Variants of a minibinder against a Pseudomonas DUF1493 protein

The target was a DUF1493 domain-containing protein from Pseudomonas.

Target sequence: MHLAPGFPDDANMRQLMQLLHEEIGLPERKALHLKTAINLDLDCDGADARHLLLALEEQFELDLADFDSYRYFQPEGFDPHLKRRAKGRGDKLPLTIGMLYQAIKLRRWDTRALESL

Starting binder sequence: SDEDDLTIEELIEAIREIIKEIRSLQAQLAAAQAAGSSDPEIAKLRRRLGRMIRLYQPYLPEAQEQLREAQQ

Computed backbone of the complex, before any changes:
């Protein structure tokens, strides 16, 4: 795992990057930036996304009450009433490493503030 | 108040979703072990299973209380 220059060099960033590596895998050759979107650039979705969010809550005591997963991830494919859903929720917004890091520093998710980064 | 908390229906659905994920992870782990999957993949499935079991534990007292009240 190789971080581009400009990443914060603190325990929170190191712990976050370790978690991302463990849950979704990180490319060895691609430089990662604070604007790298885990959902769009790293293909985090489905069970990987669910477990990443649970781990964020557990490891960082992150308050996710304001987090709306439908802004960033597709619904579960296991819902027997859900046909292949490509409609209904619109295009997905980027969920970036920088947003996750900032939420960790604040210990809570604030959609308006984080999406303004 | 009790009326502002999770309804019995909401509580049951939350528990059902957690158990469904636990069962899914148990099946995935068994399949990965039978297929000889790598140690990191096995460890990931075990970590996720443990996480869901930990998530389940806080719901058990609430479910028992809700069941007891329904049976009065």
């Amino acid at each position: 795992m190789h971080l581009a220059p400009g990443f914060p060099d603190d325990a929170n960033m190191r712990q976050l990057m370790q978690l991302l590596h463990e849950e979704i895998g990180l490319p060895e050759r691609k430089a990662l930036h604070l604007k790298t979107a885990i959902n769009l650039d790293l293909d985090c979705d489905g069970a990987d996304a669910r477990h990443l969010l649970l781990a964020l809550e557990e490891q960082f005591e992150l308050d996710l009450a304001d987090f709306d997963s439908y802004r960033y991830f597709q619904p579960e494919g296991f819902d027997p009433h859900l046909k292949r859903r490509a409609k209904g929720r619109g295009d997905k917004l980027p969920l970036t490493i920088g947003m996750l890091y900032q939420a960790i520093k604040l210990r809570r998710w604030d959609t308006r503030a984080l999406e303004s980064l | 108040s009790d009326e502002d908390d999770l309804t019995i229906e909401e509580l049951i659905e939350a528990i059902r979703e957690i158990i469904k994920e636990i069962r899914s992870l148990q099946a995935q782990l068994a399949a990965a072990q039978a297929a000889g999957s790598s140690d990191p993949e096995i460890a990931k499935l075990r970590r996720r299973l443990g996480r869901m079991i930990r998530l389940y534990q806080p719901y058990l007292p609430e479910a028992q209380e809700q069941l007891r009240e329904a049976q009065q």

All structures and binding outcomes described here came from computation, not from experiment.

1. The first step was E21->D + R48->F. In the starting binder, which served as the reference, E21 on helix 1 formed a salt bridge with target R50 and a hydrogen bond to target H51. R48 on helix 2 paired with target E23 and D48, bonded to the E23 backbone and lay against H51. The edits were predicted to weaken the interaction greatly, and no reliable pose emerged. Aspartate may have been too short, and phenylalanine could not replace arginine's charge, but their effects were not separable.

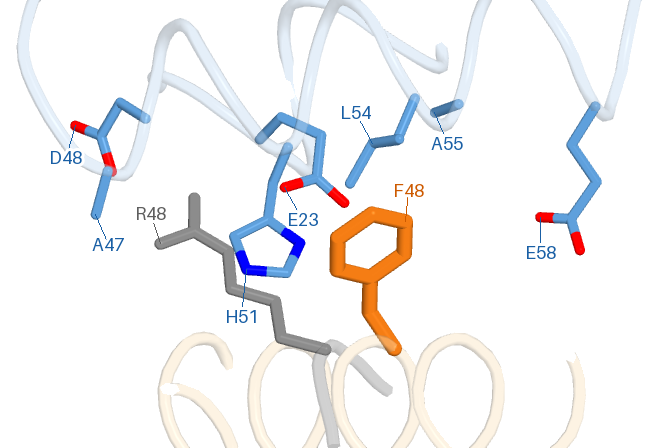
R48->F laid onto the earlier pose near target E23, D48 and H51, with the old side chain gray, the new one orange and target residues blue. Throughout, dashed lines are the polar contacts of just the one model drawn; only those that persist from model to model count as bonds in the text.

2. K44->I + R51->P altered two residues of binder helix 2. K44 had paired with target D48, while R51 had bridged target E23 and E58, hydrogen-bonded to H51 and rested on L54. The modelled complex was likely far looser than with the reference, and the binder could not be placed with confidence. Both edits removed positive charge facing acidic residues, and proline probably also distorted the helix.

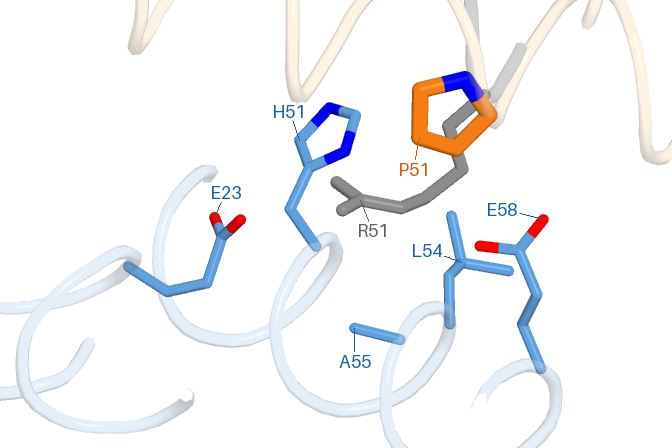
R51->P superimposed on the earlier pose, with target E23, H51, L54 and E58.

3. E21->W + R51->N replaced the binder glutamate that engaged target R50 and H51, and the arginine that spanned target E23 and E58. This variant lost a great deal of predicted affinity and had no dependable pose. Neither new residue is charged, so the loss of salt bridges from both helices was a plausible cause.

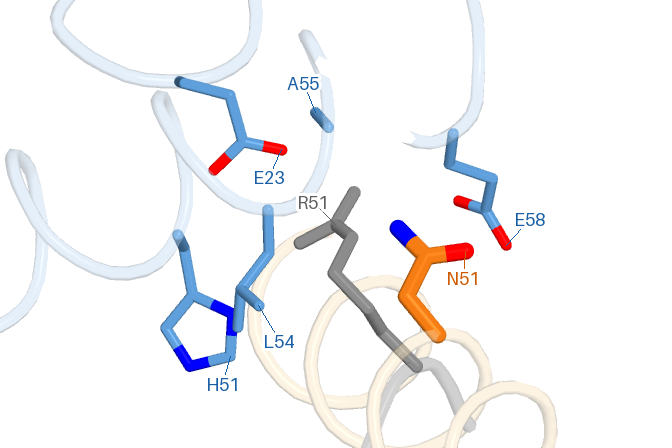
R51->N laid onto the earlier pose, beside target E23, H51 and E58.

4. L25->S + K44->H changed a binder leucine that grazed target H51 and the lysine paired with target D48. The computed effect was a much weaker interaction, with no well-defined placement. Histidine, shorter than lysine and mostly neutral, was probably a poor partner for an aspartate, and serine may have weakened helix 1.

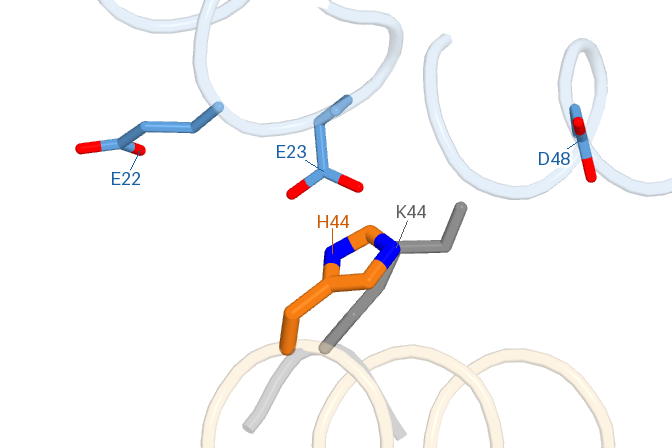
K44->H with target E22, E23 and D48.

5. R54->F + L55->M edited neighbours on binder helix 2, where R54 formed a salt bridge with target E58 and L55 lightly contacted target L54. The complex was expected to be far looser than that of the reference, and its geometry was uncertain. Losing the charge pair seemed a likelier cause than the mild change to methionine, although neither edit was tested alone.

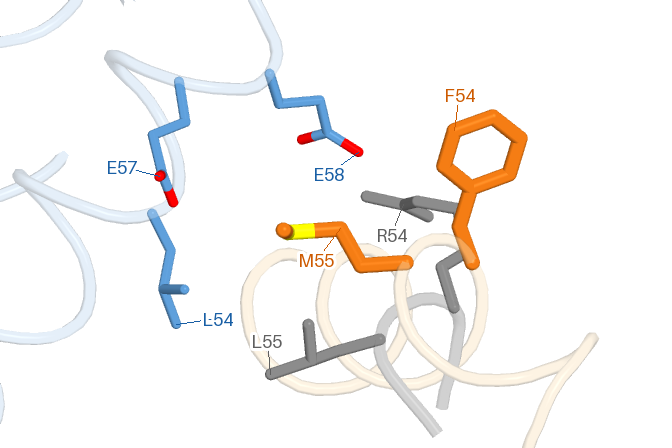
R54->F + L55->M superimposed on the earlier pose, with target L54, E57 and E58.

6. In R47->M + L55->R, the binder's original R47 had bonded to the backbone of target E22 and paired with E23, while its L55 had just reached target L54. Predicted affinity fell steeply, and no convincing pose was found. Net charge was unchanged, which suggested that an arginine's location mattered, or that a charge was unwelcome beside the target leucine.

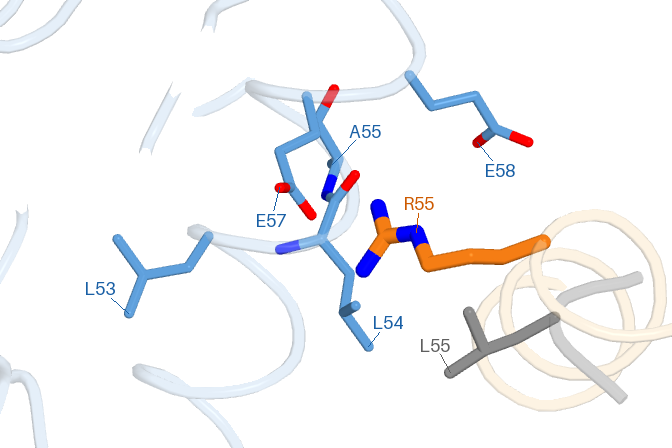
L55->R laid onto the earlier pose, near target L54, E57 and E58.

7. K20->Y + R48->F exchanged a binder lysine without a steady target contact and the arginine that engaged target E23, D48 and H51. The edits severely weakened the modelled interaction and left the pose unresolved. Since step 1 shared R48->F and fared similarly, an aromatic ring probably suited this acidic site poorly, though each variant carried a second edit.

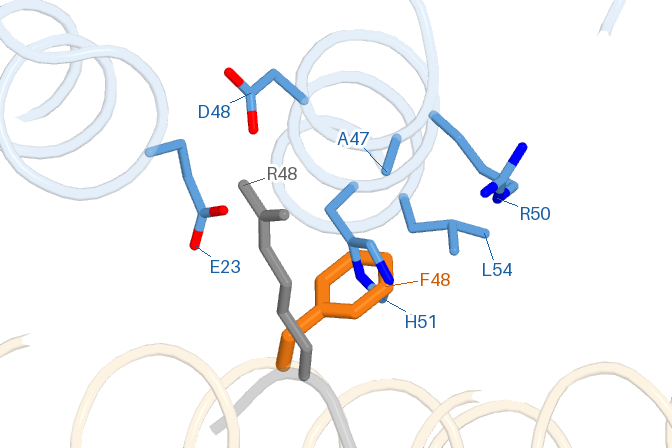
R48->F superimposed on the earlier pose, with target E23, D48, R50 and H51.

8. E21->N + R47->M replaced the binder's partner for target R50 and H51, along with its link to target E22 and E23. The predicted complex was much looser than with the reference, which remained the starting binder. No trustworthy pose was available. Asparagine can still form hydrogen bonds and methionine retains some length, but presumably neither made up for a missing charge.

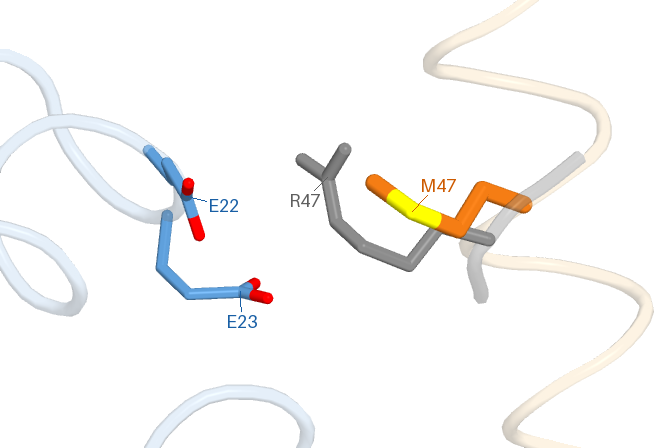
R47->M with target E22 and E23.

9. D2->P + E17->F changed one acidic residue in the binder's N-terminal loop and another on helix 1, neither in steady contact with the target. The variant gained predicted affinity and became the reference, carrying both edits forward. P2 made no lasting contact, whereas F17 lay against target R50. An aromatic ring can pack along an arginine side chain, which may explain the gain, although removing two negative charges could also have helped against this acidic surface.

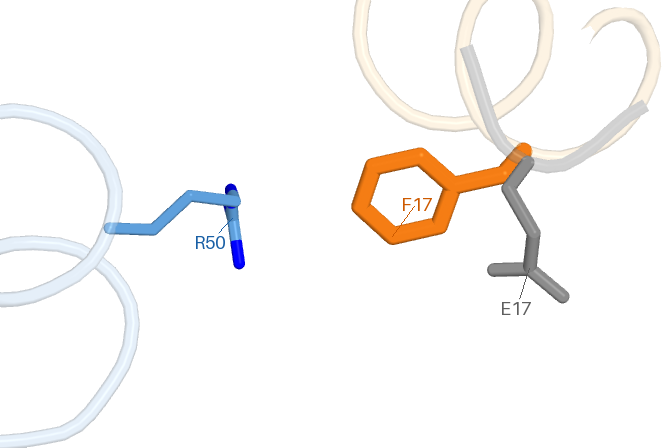
E17->F with target R50.

10. K44->S + R54->E was made in the new reference, where binder K44 hydrogen-bonded to the backbone of target E23 and binder R54 paired with target E58. The interaction was predicted to weaken sharply, and no pose could be assigned reliably. Serine probably lacked the reach of lysine, while glutamate would have turned an attraction to E58 into a repulsion.

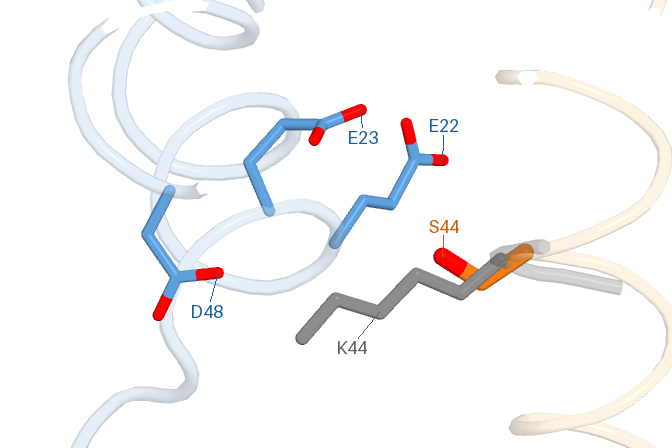
K44->S laid onto the earlier pose, beside target E22, E23 and D48.

11. F17->D + L25->S replaced the binder ring resting on target R50 and the leucine brushing target H51. The computed complex was likely looser than with the reference, and the edits were dropped. D17 only grazed target F78, and S25 had no persistent contact. The aspartate formed no salt bridge with R50, consistent with position 17 favoring nonpolar packing over negative charge, though the serine may have shared in the loss.

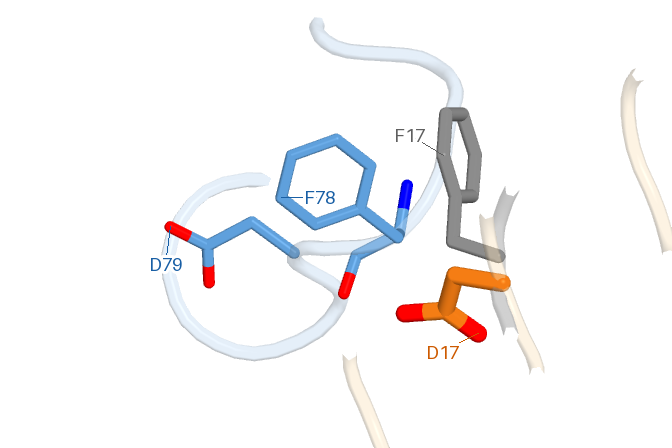
F17->D with target F78 and D79, the old binder laid onto the new pose.

12. L25->K + K44->Y altered the binder leucine at the edge of target H51 and the lysine bonded to the backbone of target E23. The variant lost much of its predicted affinity and gave no credible pose. Every replacement of K44 up to this point had removed its charge and accompanied a large loss, suggesting a need for a flexible cation there, although none was made in isolation.

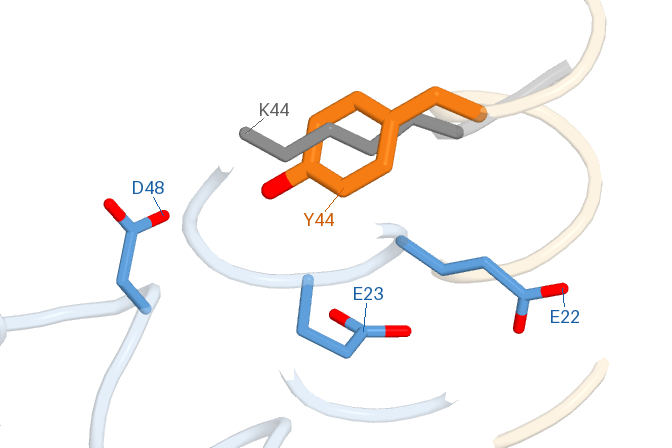
K44->Y superimposed on the earlier pose, with target E22, E23 and D48.

13. E62->I + Q66->R changed two residues late in binder helix 2, neither with a stable target contact. The edits strengthened the predicted interaction, and both entered the reference. The new side chains also made no steady contact, although binder A14 now rested against target F78. The local contacts did not explain the gain; a more positive overall charge was one possible cause.

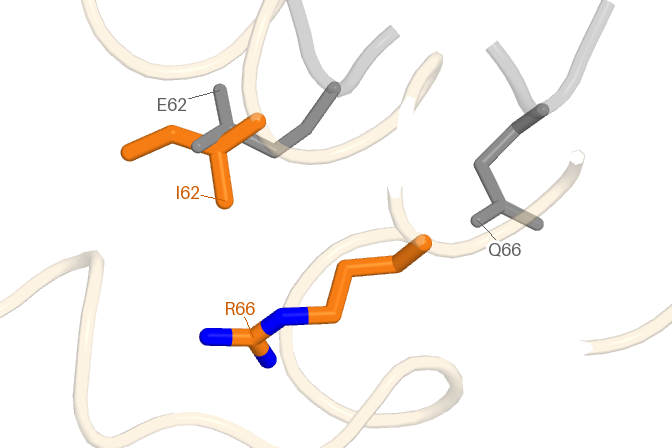
E62->I + Q66->R, the old binder laid onto the new pose, with no target residue close enough to draw.

14. A14->K + P58->K replaced the binder alanine lying against target F78 and a helix 2 proline with no regular target contact. The modelled complex was likely far tighter than with the reference, and this variant took its place. K14 formed a salt bridge with target E57, while K58 had no steady partner. The pose shifted: binder P2 met target D63, binder F17 left target F78 and gained target L54, and binder E21 gained a hydrogen bond to target H51, with which binder R51 lost contact. The new charge pair, a more regular helix without proline, or both could have been responsible.

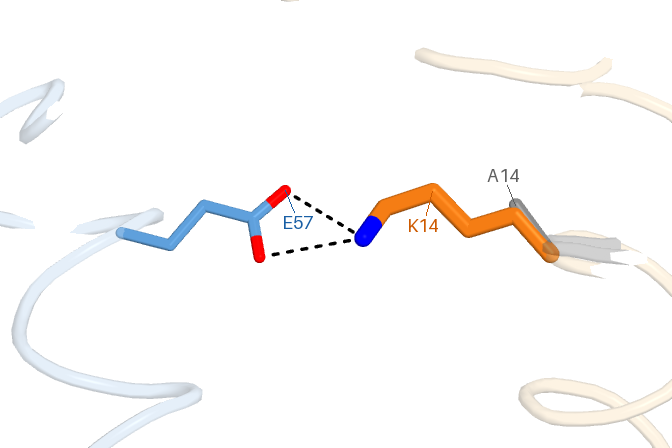
A14->K with target E57, the old binder laid onto the new pose.

15. R47->H + R51->N edited two binder arginines. R47 had paired with target E22 and E23 and bonded to the E22 backbone, while R51 had bridged target E23 and E58 and lain against A55. Computed affinity dropped heavily, so the reference stood. H47 made a hydrogen bond to target E23, N51 scarcely reached that residue, and binder Y59 lost its hydrogen bond to target E57. Shorter polar groups apparently could not substitute for the salt bridges.

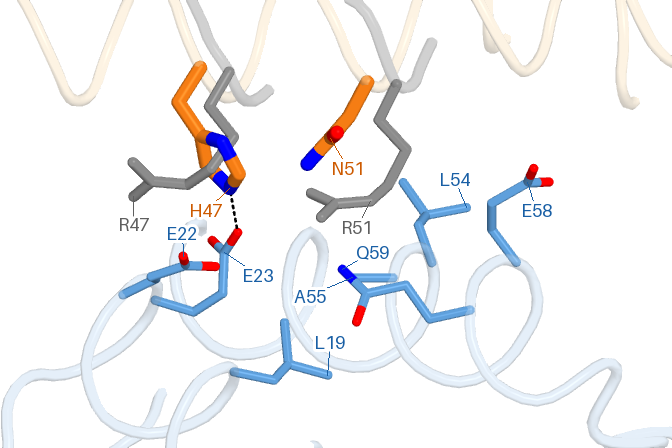
R47->H + R51->N with target E22, E23, A55 and E58.

16. R48->S + R51->V replaced the binder arginines that linked target E23 to target D48 and E58, respectively. The predicted interaction was far weaker, and neither edit was kept. S48 only brushed target E23 and H51, while V51 still packed against target A55 and E58 without salt bridges. Binder R54 gained packing with target E58, but binder E21 lost its packing against target H51 and binder R47 its salt bridge with target E23. Nonpolar contact seemed unable to compensate for the dismantled charge network.

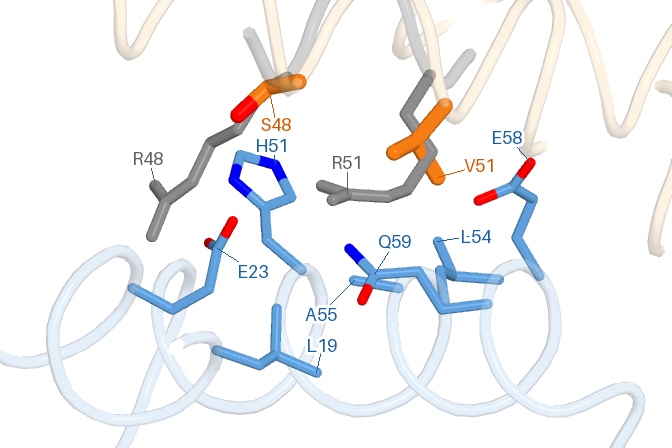
R48->S + R51->V with target E23, H51, A55 and E58.

The best design overall was that of step 14, which carried D2->P + A14->K + E17->F + P58->K + E62->I + Q66->R. It had a confidently modelled interface and was predicted to bind far better than the starting binder.

Final binder sequence: SPEDDLTIEELIEKIRFIIKEIRSLQAQLAAAQAAGSSDPEIAKLRRRLGRMIRLYQKYLPIAQERLREAQQ

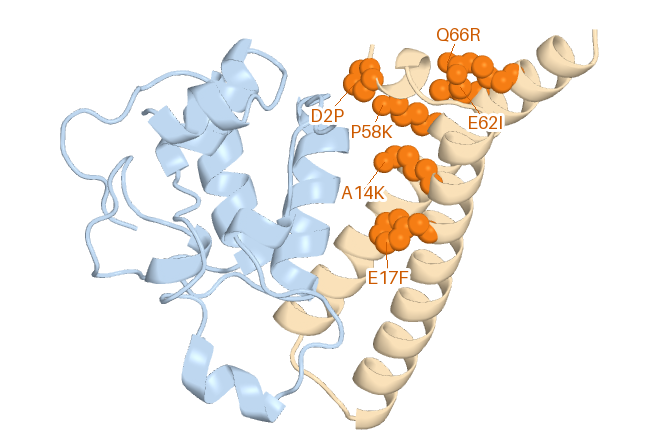
The whole final complex, with the target pale blue, the binder pale orange and side chains that differ from the start as orange spheres.

Taken together, the predictions favored a binder that presented long, positively charged side chains to the target's acidic helical surface. On binder helix 2, these were K44 facing target E23 and D48, R47 facing E22 and E23, R48 facing E23 and D48, R51 facing E23 and E58, and R54 facing E58. Beside them, the binder's nonpolar M52 and L55 covered target L54, and its Y59 hydrogen-bonded to target E57. On helix 1, the favored residues were a lysine at 14 for target E57, an aromatic ring at 17 for target R50 and L54, a glutamate at 21 for target R50 and H51, and a leucine at 25 against target H51. Every gain also made the binder's net charge more positive.

The predictions disfavored shortening, neutralizing or reversing the charged side chains of helix 2, whether with polar, aliphatic or aromatic residues. They also argued against proline within that helix, an acid at 17, and replacing binder E21 or L25. Because edits always came in pairs, the evidence supported this overall pattern more firmly than the contribution of any single position.